# Substitutions in a minibinder against YeeF

The target is YeeF from Bacillota, or possibly one domain of it: MTEGGGVIKGREYSQHAMERMAPNTPQVRAELSRRAEKTAEQLGYKQGTQKYYEFCKKYVDPRNIPPSVIEDAIASTKPVAGKIVGTFVHETADVKVIVNANGKIVTVIPK

The starting design is a minibinder of 78 residues: MSPDDIRDAAERLLQRAAEAAQGGDDGEPLRKLARLLRKNVDQYVELSGRGDDSEEMEELFDVIMDQLEELEKIIKRQ

Predicted structure:
């Protein structure tokens, strides 16, 4: 599995967005679990606590989202200002795509 | 977990990025990123303390992770 973000058809994706798009396979989930634990510790969650477990559980969520679904959402909608400062949302029946002001895909949420 | 742990991590990376960007072209982009990151961290901490919306917190967390990644890029350009 590729570390870091990526570029697909000229559009930049964050590392976490790519992880959400990744296939839901045991190998991918194992790698994402390692990343989640490292990230939780960097953020100060204490191993063995309920909050540490909940963080890791939220982080590991590969949904096998094809890039074409994301590009379709962007092409077919006008962006709406997101609830999160500095973000914009493209939303269809299939997916919610969150981009920043530069057009980078920050996260993708399947419906 | 304390929401302050996320704030502490964000502030550590902001400090490192500010040192790396000293006198370079990254100063204005860094200031904009810092303002947004601090606002998002403040909102994340607020929602966590209220227990209001774990789904919105997940989206906010994803945005924060991206912003931390951008800080690391600035640090590495040093």
């Amino acid at each position: 599995m590729t570390e870091g973000g990526g570029v697909i058809k000229g559009r930049e994706y964050s590392q976490h967005a790519m992880e959400r798009m990744a296939p839901n396979t045991p190998q991918v989930r194992a790698e994402l679990s390692r990343r989640a634990e490292k990230t939780a510790e960097q953020l100060g969650y204490k191993q063995g606590t309920q909050k540490y477990y909940e963080f890791c559980k939220k982080y590991v969520d590969p949904r096998n989202i094809p890039p074409s679904v994301i590009e379709d959402a962007i092409a077919s909608t006008k962006p709406v200002a997101g609830k999160i400062v500095g973000t914009f949302v493209h939303e269809t029946a299939d997916v919610k795509v969150i981009v920043n002001a530069n057009g980078k895909i920050v996260t993708v949420i399947p419906k | 977990m304390s929401p302050d742990d996320i704030r502490d991590a964000a502030e550590r990376l902001l400090q490192r990025a500010a040192e790396a960007a000293q006198g370079g072209d990254d100063g204005e982009p860094l200031r904009k990123l810092a303002r947004l990151l601090r606002k998002n961290v403040d909102q994340y901490v607020e929602l966590s303390g209220r227990g209001d919306d774990s789904e919105e917190m997940e989206e906010l967390f994803d945005v924060i992770m991206d912003q931390l990644e951008e800080l690391e890029k600035i640090i590495k350009r040093q």

All structures and outcomes here come from comparing computed models, and none is measured.

## The target's Ile84 loop and the binder's N-terminus

The first design makes the substitutions E56M/L60V in the binder's helix 3, where Glu56 grazes target Lys83 and Leu60 rests against target Ile84. Carrying this pair, the modelled complex appears about as stable as the starting one, which is retained. Met56 lies against Lys83 and Ile84, and Val60 keeps the Ile84 contact. The added contact at one position may offset the smaller side chain at the other, or neither may matter much.

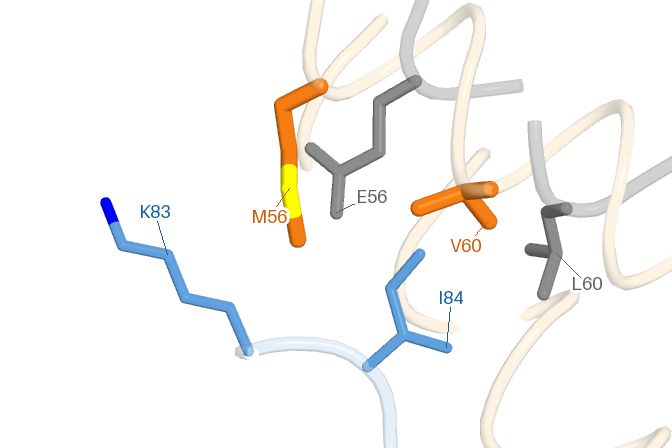
E56M/L60V beside target Lys83 and Ile84, with old side chains in gray, new ones in orange and target residues in blue. These views use one predicted model apiece and draw its polar contacts as dashes; the text counts only contacts that most of the models share.

P3A replaces a proline at the start of helix 1 that has no lasting contact with the target. The variant is predicted to leave the binder better able to bind, and it becomes the best design so far. Ala3 makes no contact either, but binder Met1 now reaches target Glu54 and binder Asp5 forms a backbone hydrogen bond with target Tyr45, while some helix 3 contacts are traded. Removing the rigid proline may let the N-terminus settle differently.

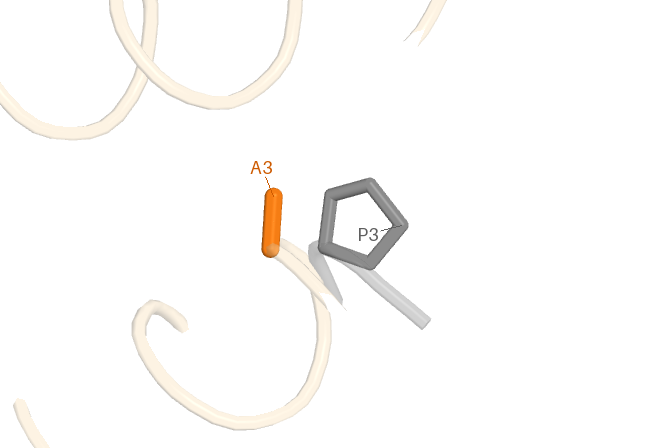
P3A, with the old binder laid onto the new pose and no target residue near enough to draw.

In helix 2, L36Y/K39P changes two residues that both lean on target Val85. Predicted binding is flat against the best design so far, so the pair is left behind. Tyr36 keeps Val85 and extends to target Gly86, whereas Pro39 loses touch with the target. Binder Met1 also leaves target Tyr45, Glu54 and Phe55, but binder Asp62 gains a salt bridge to target Arg63, so gains and losses may cancel.

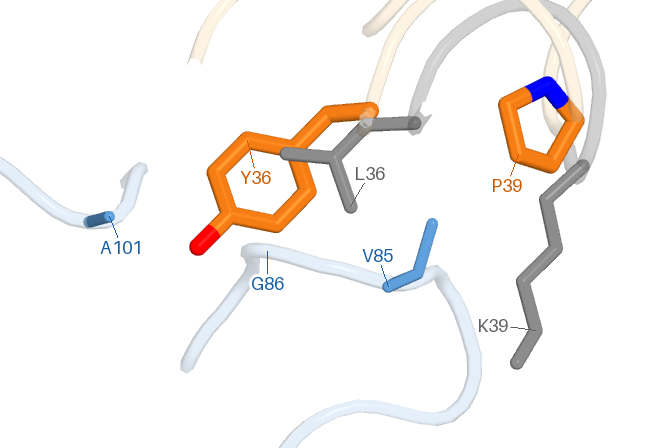
L36Y/K39P with target Val85, Gly86 and Ala101.

## Helix 3 and the target's polar side chains

E58K/E70W replaces two acids in helix 3. Glu58 forms salt bridges with target Arg20 and Arg63 and lies against Ile109, while Glu70 pairs with target Lys104; each also sits near a target acid. With these substitutions, the modelled complex appears less stable than with the best design so far, and they are dropped. Lys58 only brushes Arg63, and Trp70 finds no regular partner. Losing the salt bridges and placing a positive charge near arginines is a likely cause, though the cost cannot be divided between the two positions.

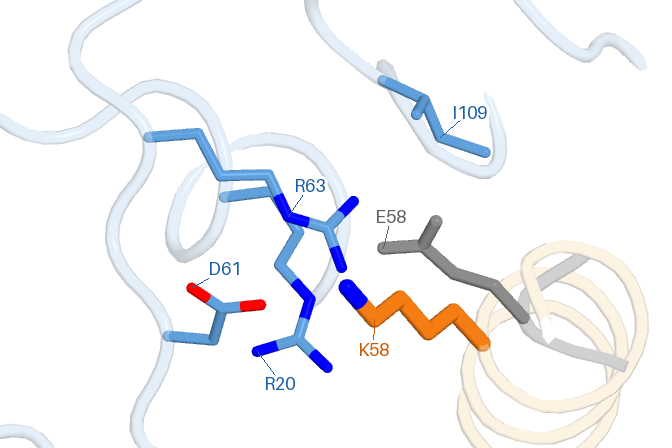
E58K among target Arg20, Asp61, Arg63 and Ile109.

The next design is S48E/D66F. Ser48 in helix 2 is away from the target, while Asp66 in helix 3 sits against target Ser14, Lys104 and Val106 and forms a salt bridge with the lysine. This variant is expected to bind better than the best design so far, and both substitutions join P3A. Glu48 makes no contact, and Phe66 gives up the salt bridge but touches the same target residues. An aromatic ring plausibly suits the valine and the hydrocarbon stem of the lysine, although the gain belongs to the pair.

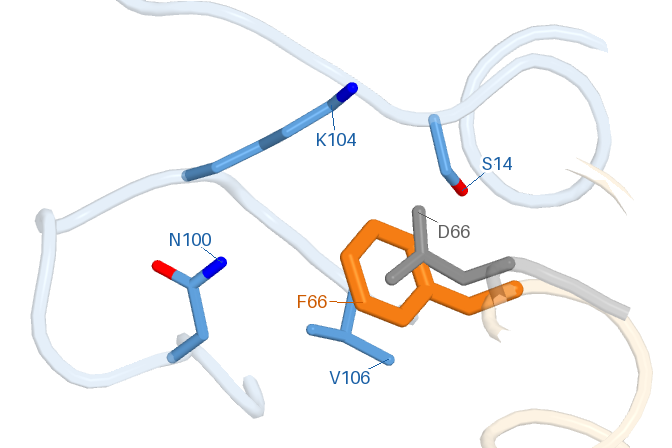
D66F with target Ser14, Asn100, Lys104 and Val106.

E72K reverses a charge late in helix 3, where Glu72 rests on target Gln42. Computed binding is down relative to the best design so far, and Glu72 stays. Lys72 hydrogen-bonds to Gln42 instead of packing against it. An exposed hydrogen bond competes with water and may not repay the lost packing.

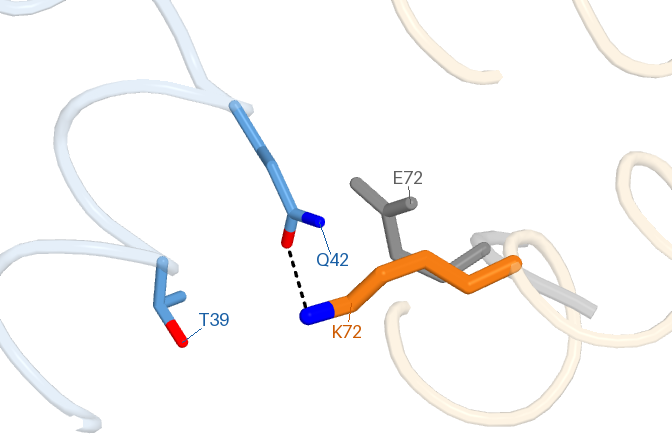
E72K near target Thr39 and Gln42.

## Helices 1 and 2, behind the contact surface

V41K/V45E puts charges in place of two helix 2 valines, neither in regular contact with the target. The predicted complex appears far less stable than with the best design so far, and the pair is set aside. The new side chains do not engage the target either, but binder Ala9 shifts from target Tyr45 to Leu43, and binder Glu72 leaves target Gln42. One or both valines may support the binder's own fold.

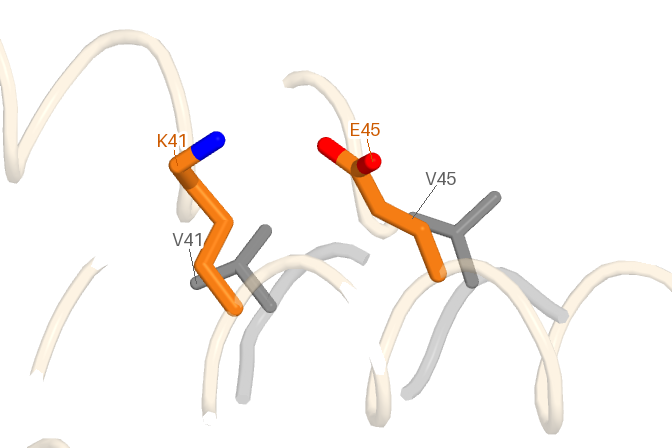
V41K/V45E, with no target residue close enough to show.

A18S/V45E combines the same glutamate with a change in helix 1, where Ala18, like Val45, has no steady target partner. The variant is predicted to bind better than the best design so far, so both substitutions are carried forward. Neither new residue touches the target. Binder Met1 gains target Lys58 and binder Met65 loses target His16, which hardly explains the improvement. Since Glu45 is tolerated here, suspicion for the previous loss falls on Lys41.

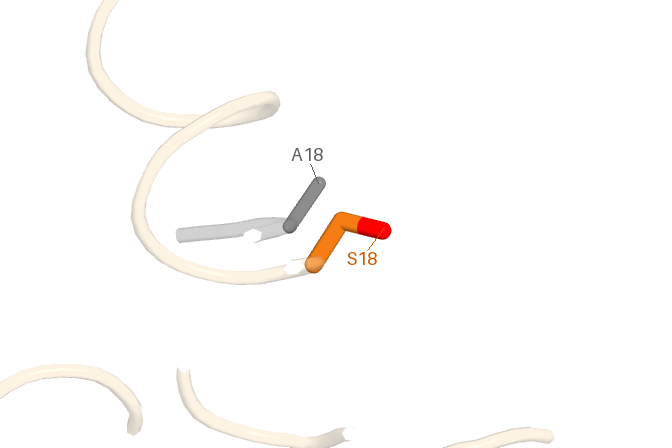
A18S, with no target residue within drawing range.

I6F enlarges a helix 1 residue that only skims target Tyr45. Predicted binding falls far below that of the best design so far, and Ile6 is kept. Phe6 makes no lasting target contact. Binder Met1 leaves target Glu54 and Lys58, and binder Asp5 exchanges its backbone hydrogen bond with Tyr45 for other contacts with that residue. The ring may fit poorly where the isoleucine did, displacing the N-terminus.

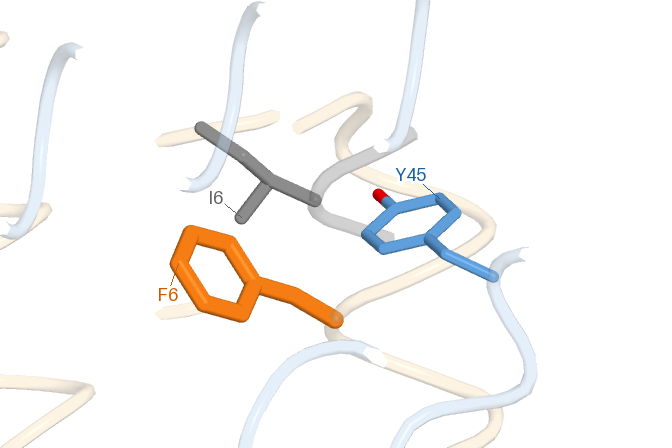
I6F beside target Tyr45.

V41K now comes alone, again replacing a valine that does not engage the target. The modelled complex appears much less stable than with the best design so far, and the substitution is discarded. Lys41 stays off the target, yet binder Met1 loses target Glu54 and Lys58, and binder Asp5 loses its backbone bond to target Tyr45. This substitution is therefore enough for a large predicted loss, perhaps because a charge here disturbs the hydrophobic packing that positions the helices.

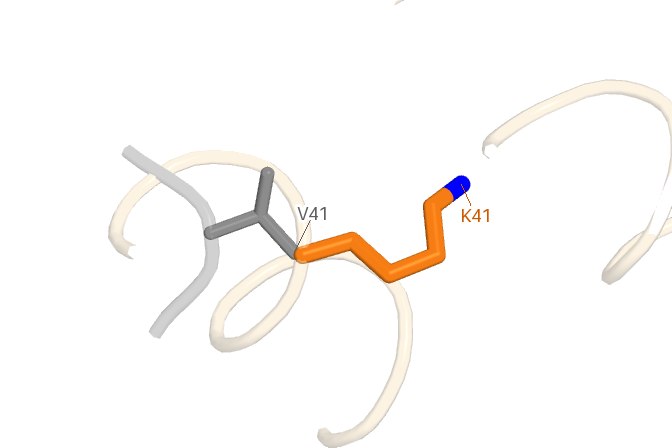
V41K, with no target residue near enough to appear.

Q43L/E46D changes two more helix 2 residues that lack target partners. The variant is expected to be less able to bind than the best design so far, and it is not kept. Leu43 and Asp46 remain out of contact, and the interface changes little, so the contacts do not explain the result. Aspartate's weaker preference for helices is one possible factor.

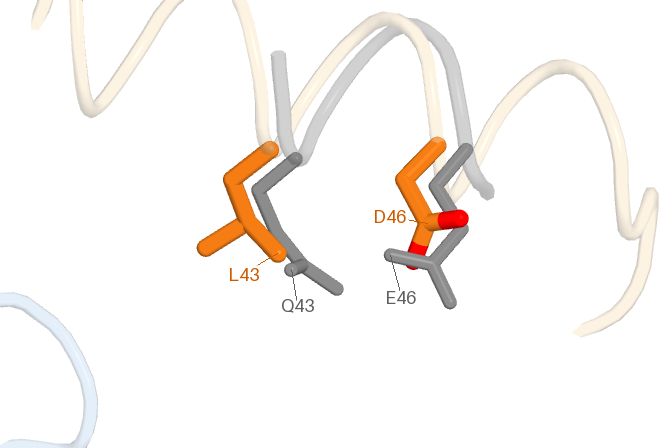
Q43L/E46D, with no target residue close enough to draw.

## Around target Ile84, Leu43 and Gln42

L60V, this time by itself, shortens the leucine that rests on target Ile84. Computed binding is level with the best design so far, which keeps Leu60. Val60 still meets Ile84, as it did alongside Met56, suggesting that either branched hydrophobic side chain serves here.

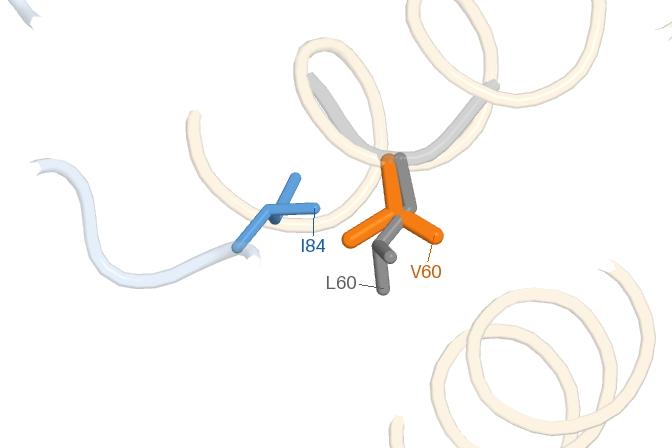
L60V against target Ile84.

A10D/V41K introduces charges in helices 1 and 2, where neither Ala10 nor Val41 holds a target contact. Carrying both, the predicted complex appears far less stable than with the best design so far, and neither is adopted. Asp10 has no target partner, Lys41 just grazes target Leu43, and binder Met1 comes away from target Tyr45, Glu54 and Phe55. V41K alone already causes a large loss, so the part played by Asp10 is unclear.

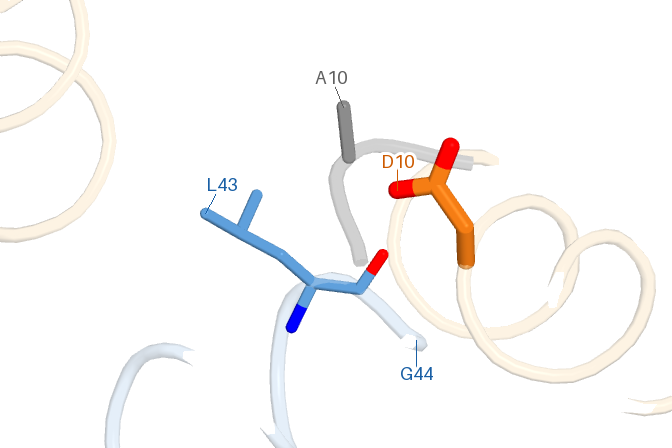
A10D near target Leu43 and Gly44, with the old binder laid onto the new pose.

E72K returns, now in a binder containing Ser18 and Glu45, with Glu72 still lying against target Gln42. The variant is predicted to bind about as well as the best design so far, which remains unchanged. This time Lys72 both hydrogen-bonds to Gln42 and packs against it. The retained packing may explain why the earlier penalty is absent, but in neither setting does the hydrogen bond bring a net gain.

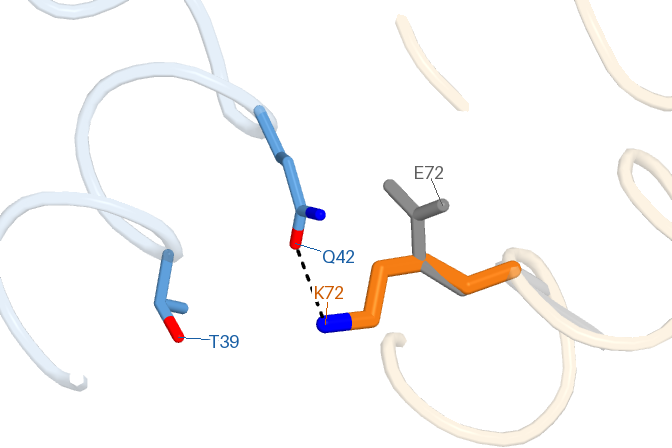
E72K with target Thr39 and Gln42.

L13D/M57A replaces Leu13 in helix 1, which contacts target Leu43, and Met57 in helix 3, which has no regular target partner. Predicted binding drops below that of the best design so far, and the pair goes no further. Asp13 only brushes target Gln42 and Leu43, Ala57 makes no contact, and binder Met1 again leaves its patch. A carboxylate is probably a poor partner for a leucine, though shrinking Met57 could also weaken the binder's internal packing.

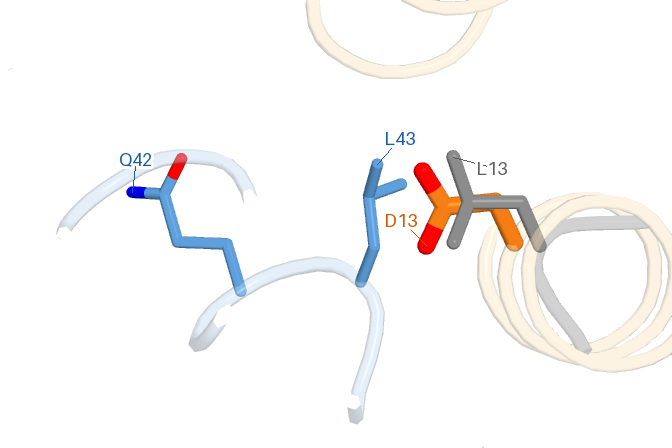
L13D beside target Gln42 and Leu43.

V41K/E72K places lysines at Val41, away from the target, and Glu72, against target Gln42. The modelled complex appears far less stable than with the best design so far, and the pair is dropped. Lys72 hydrogen-bonds to Gln42, Lys41 has no target partner, and the N-terminus loses the same contacts as with V41K alone. Because E72K by itself is about neutral in this binder, Lys41 is the likely cause.

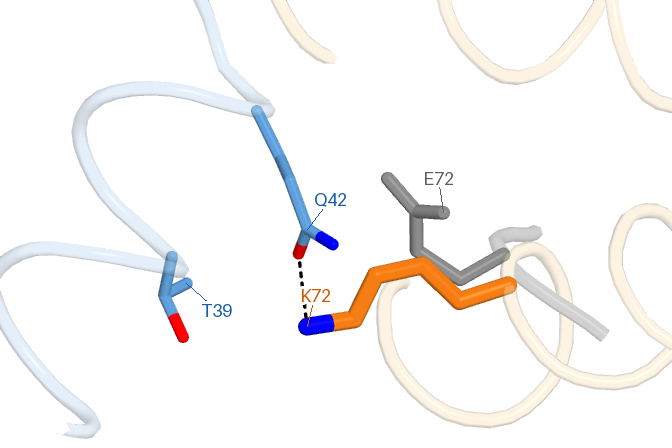
E72K near target Thr39 and Gln42.

## The whole interface

The best design overall carries P3A/A18S/V45E/S48E/D66F and, in a confidently modelled complex, is predicted to bind far better than the starting design: MSADDIRDAAERLLQRASEAAQGGDDGEPLRKLARLLRKNVDQYEELEGRGDDSEEMEELFDVIMFQLEELEKIIKRQ

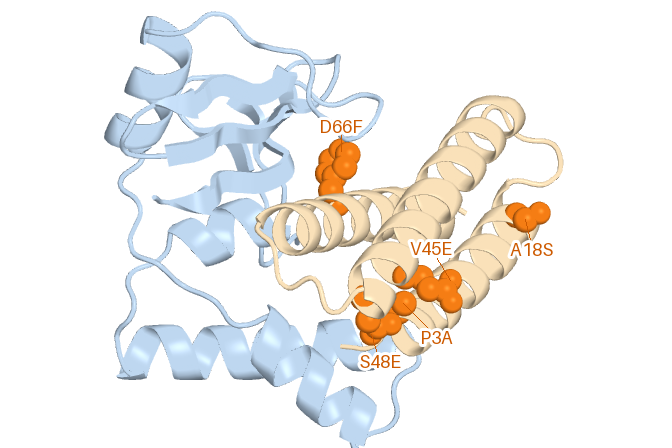
The final complex, with the target in pale blue, the binder in pale orange and the side chains that differ from the start as orange spheres.

The predictions favor a helix 3 that combines acids with hydrophobic side chains. Binder Glu55 and Glu59 pair with target Lys96, Glu58 with Arg63, Asp62 with Arg20, and Glu70 with Lys104, and Asp62 also hydrogen-bonds to target His16 and Thr107. Between the acids, binder Leu60 and Val63 cover target Ile84, with valine also acceptable at position 60, and Met65 meets target Phe55 and Tyr59. Phe66, the only retained substitution that touches the target, lies on Lys104 and Val106, although it was never tested apart from Glu48.

Elsewhere, the models favor nonpolar side chains at binder positions 13 and 68 for target Leu43, and at position 36 for target Val85. At the binder's N-terminus, Met1 rests among target Tyr45, Glu54, Phe55 and Lys58, and Asp5 holds Tyr45 and Lys51. Alanine is preferred to proline at nearby position 3.

The predictions argue most strongly against lysine at position 41 and phenylalanine at position 6. They also disfavor the pairs E58K/E70W, L13D/M57A and Q43L/E46D, and find no benefit in lysine at position 72. Above all, they favor keeping Val41 and Ile6, which make little or no target contact but seem to hold the binding surface in shape.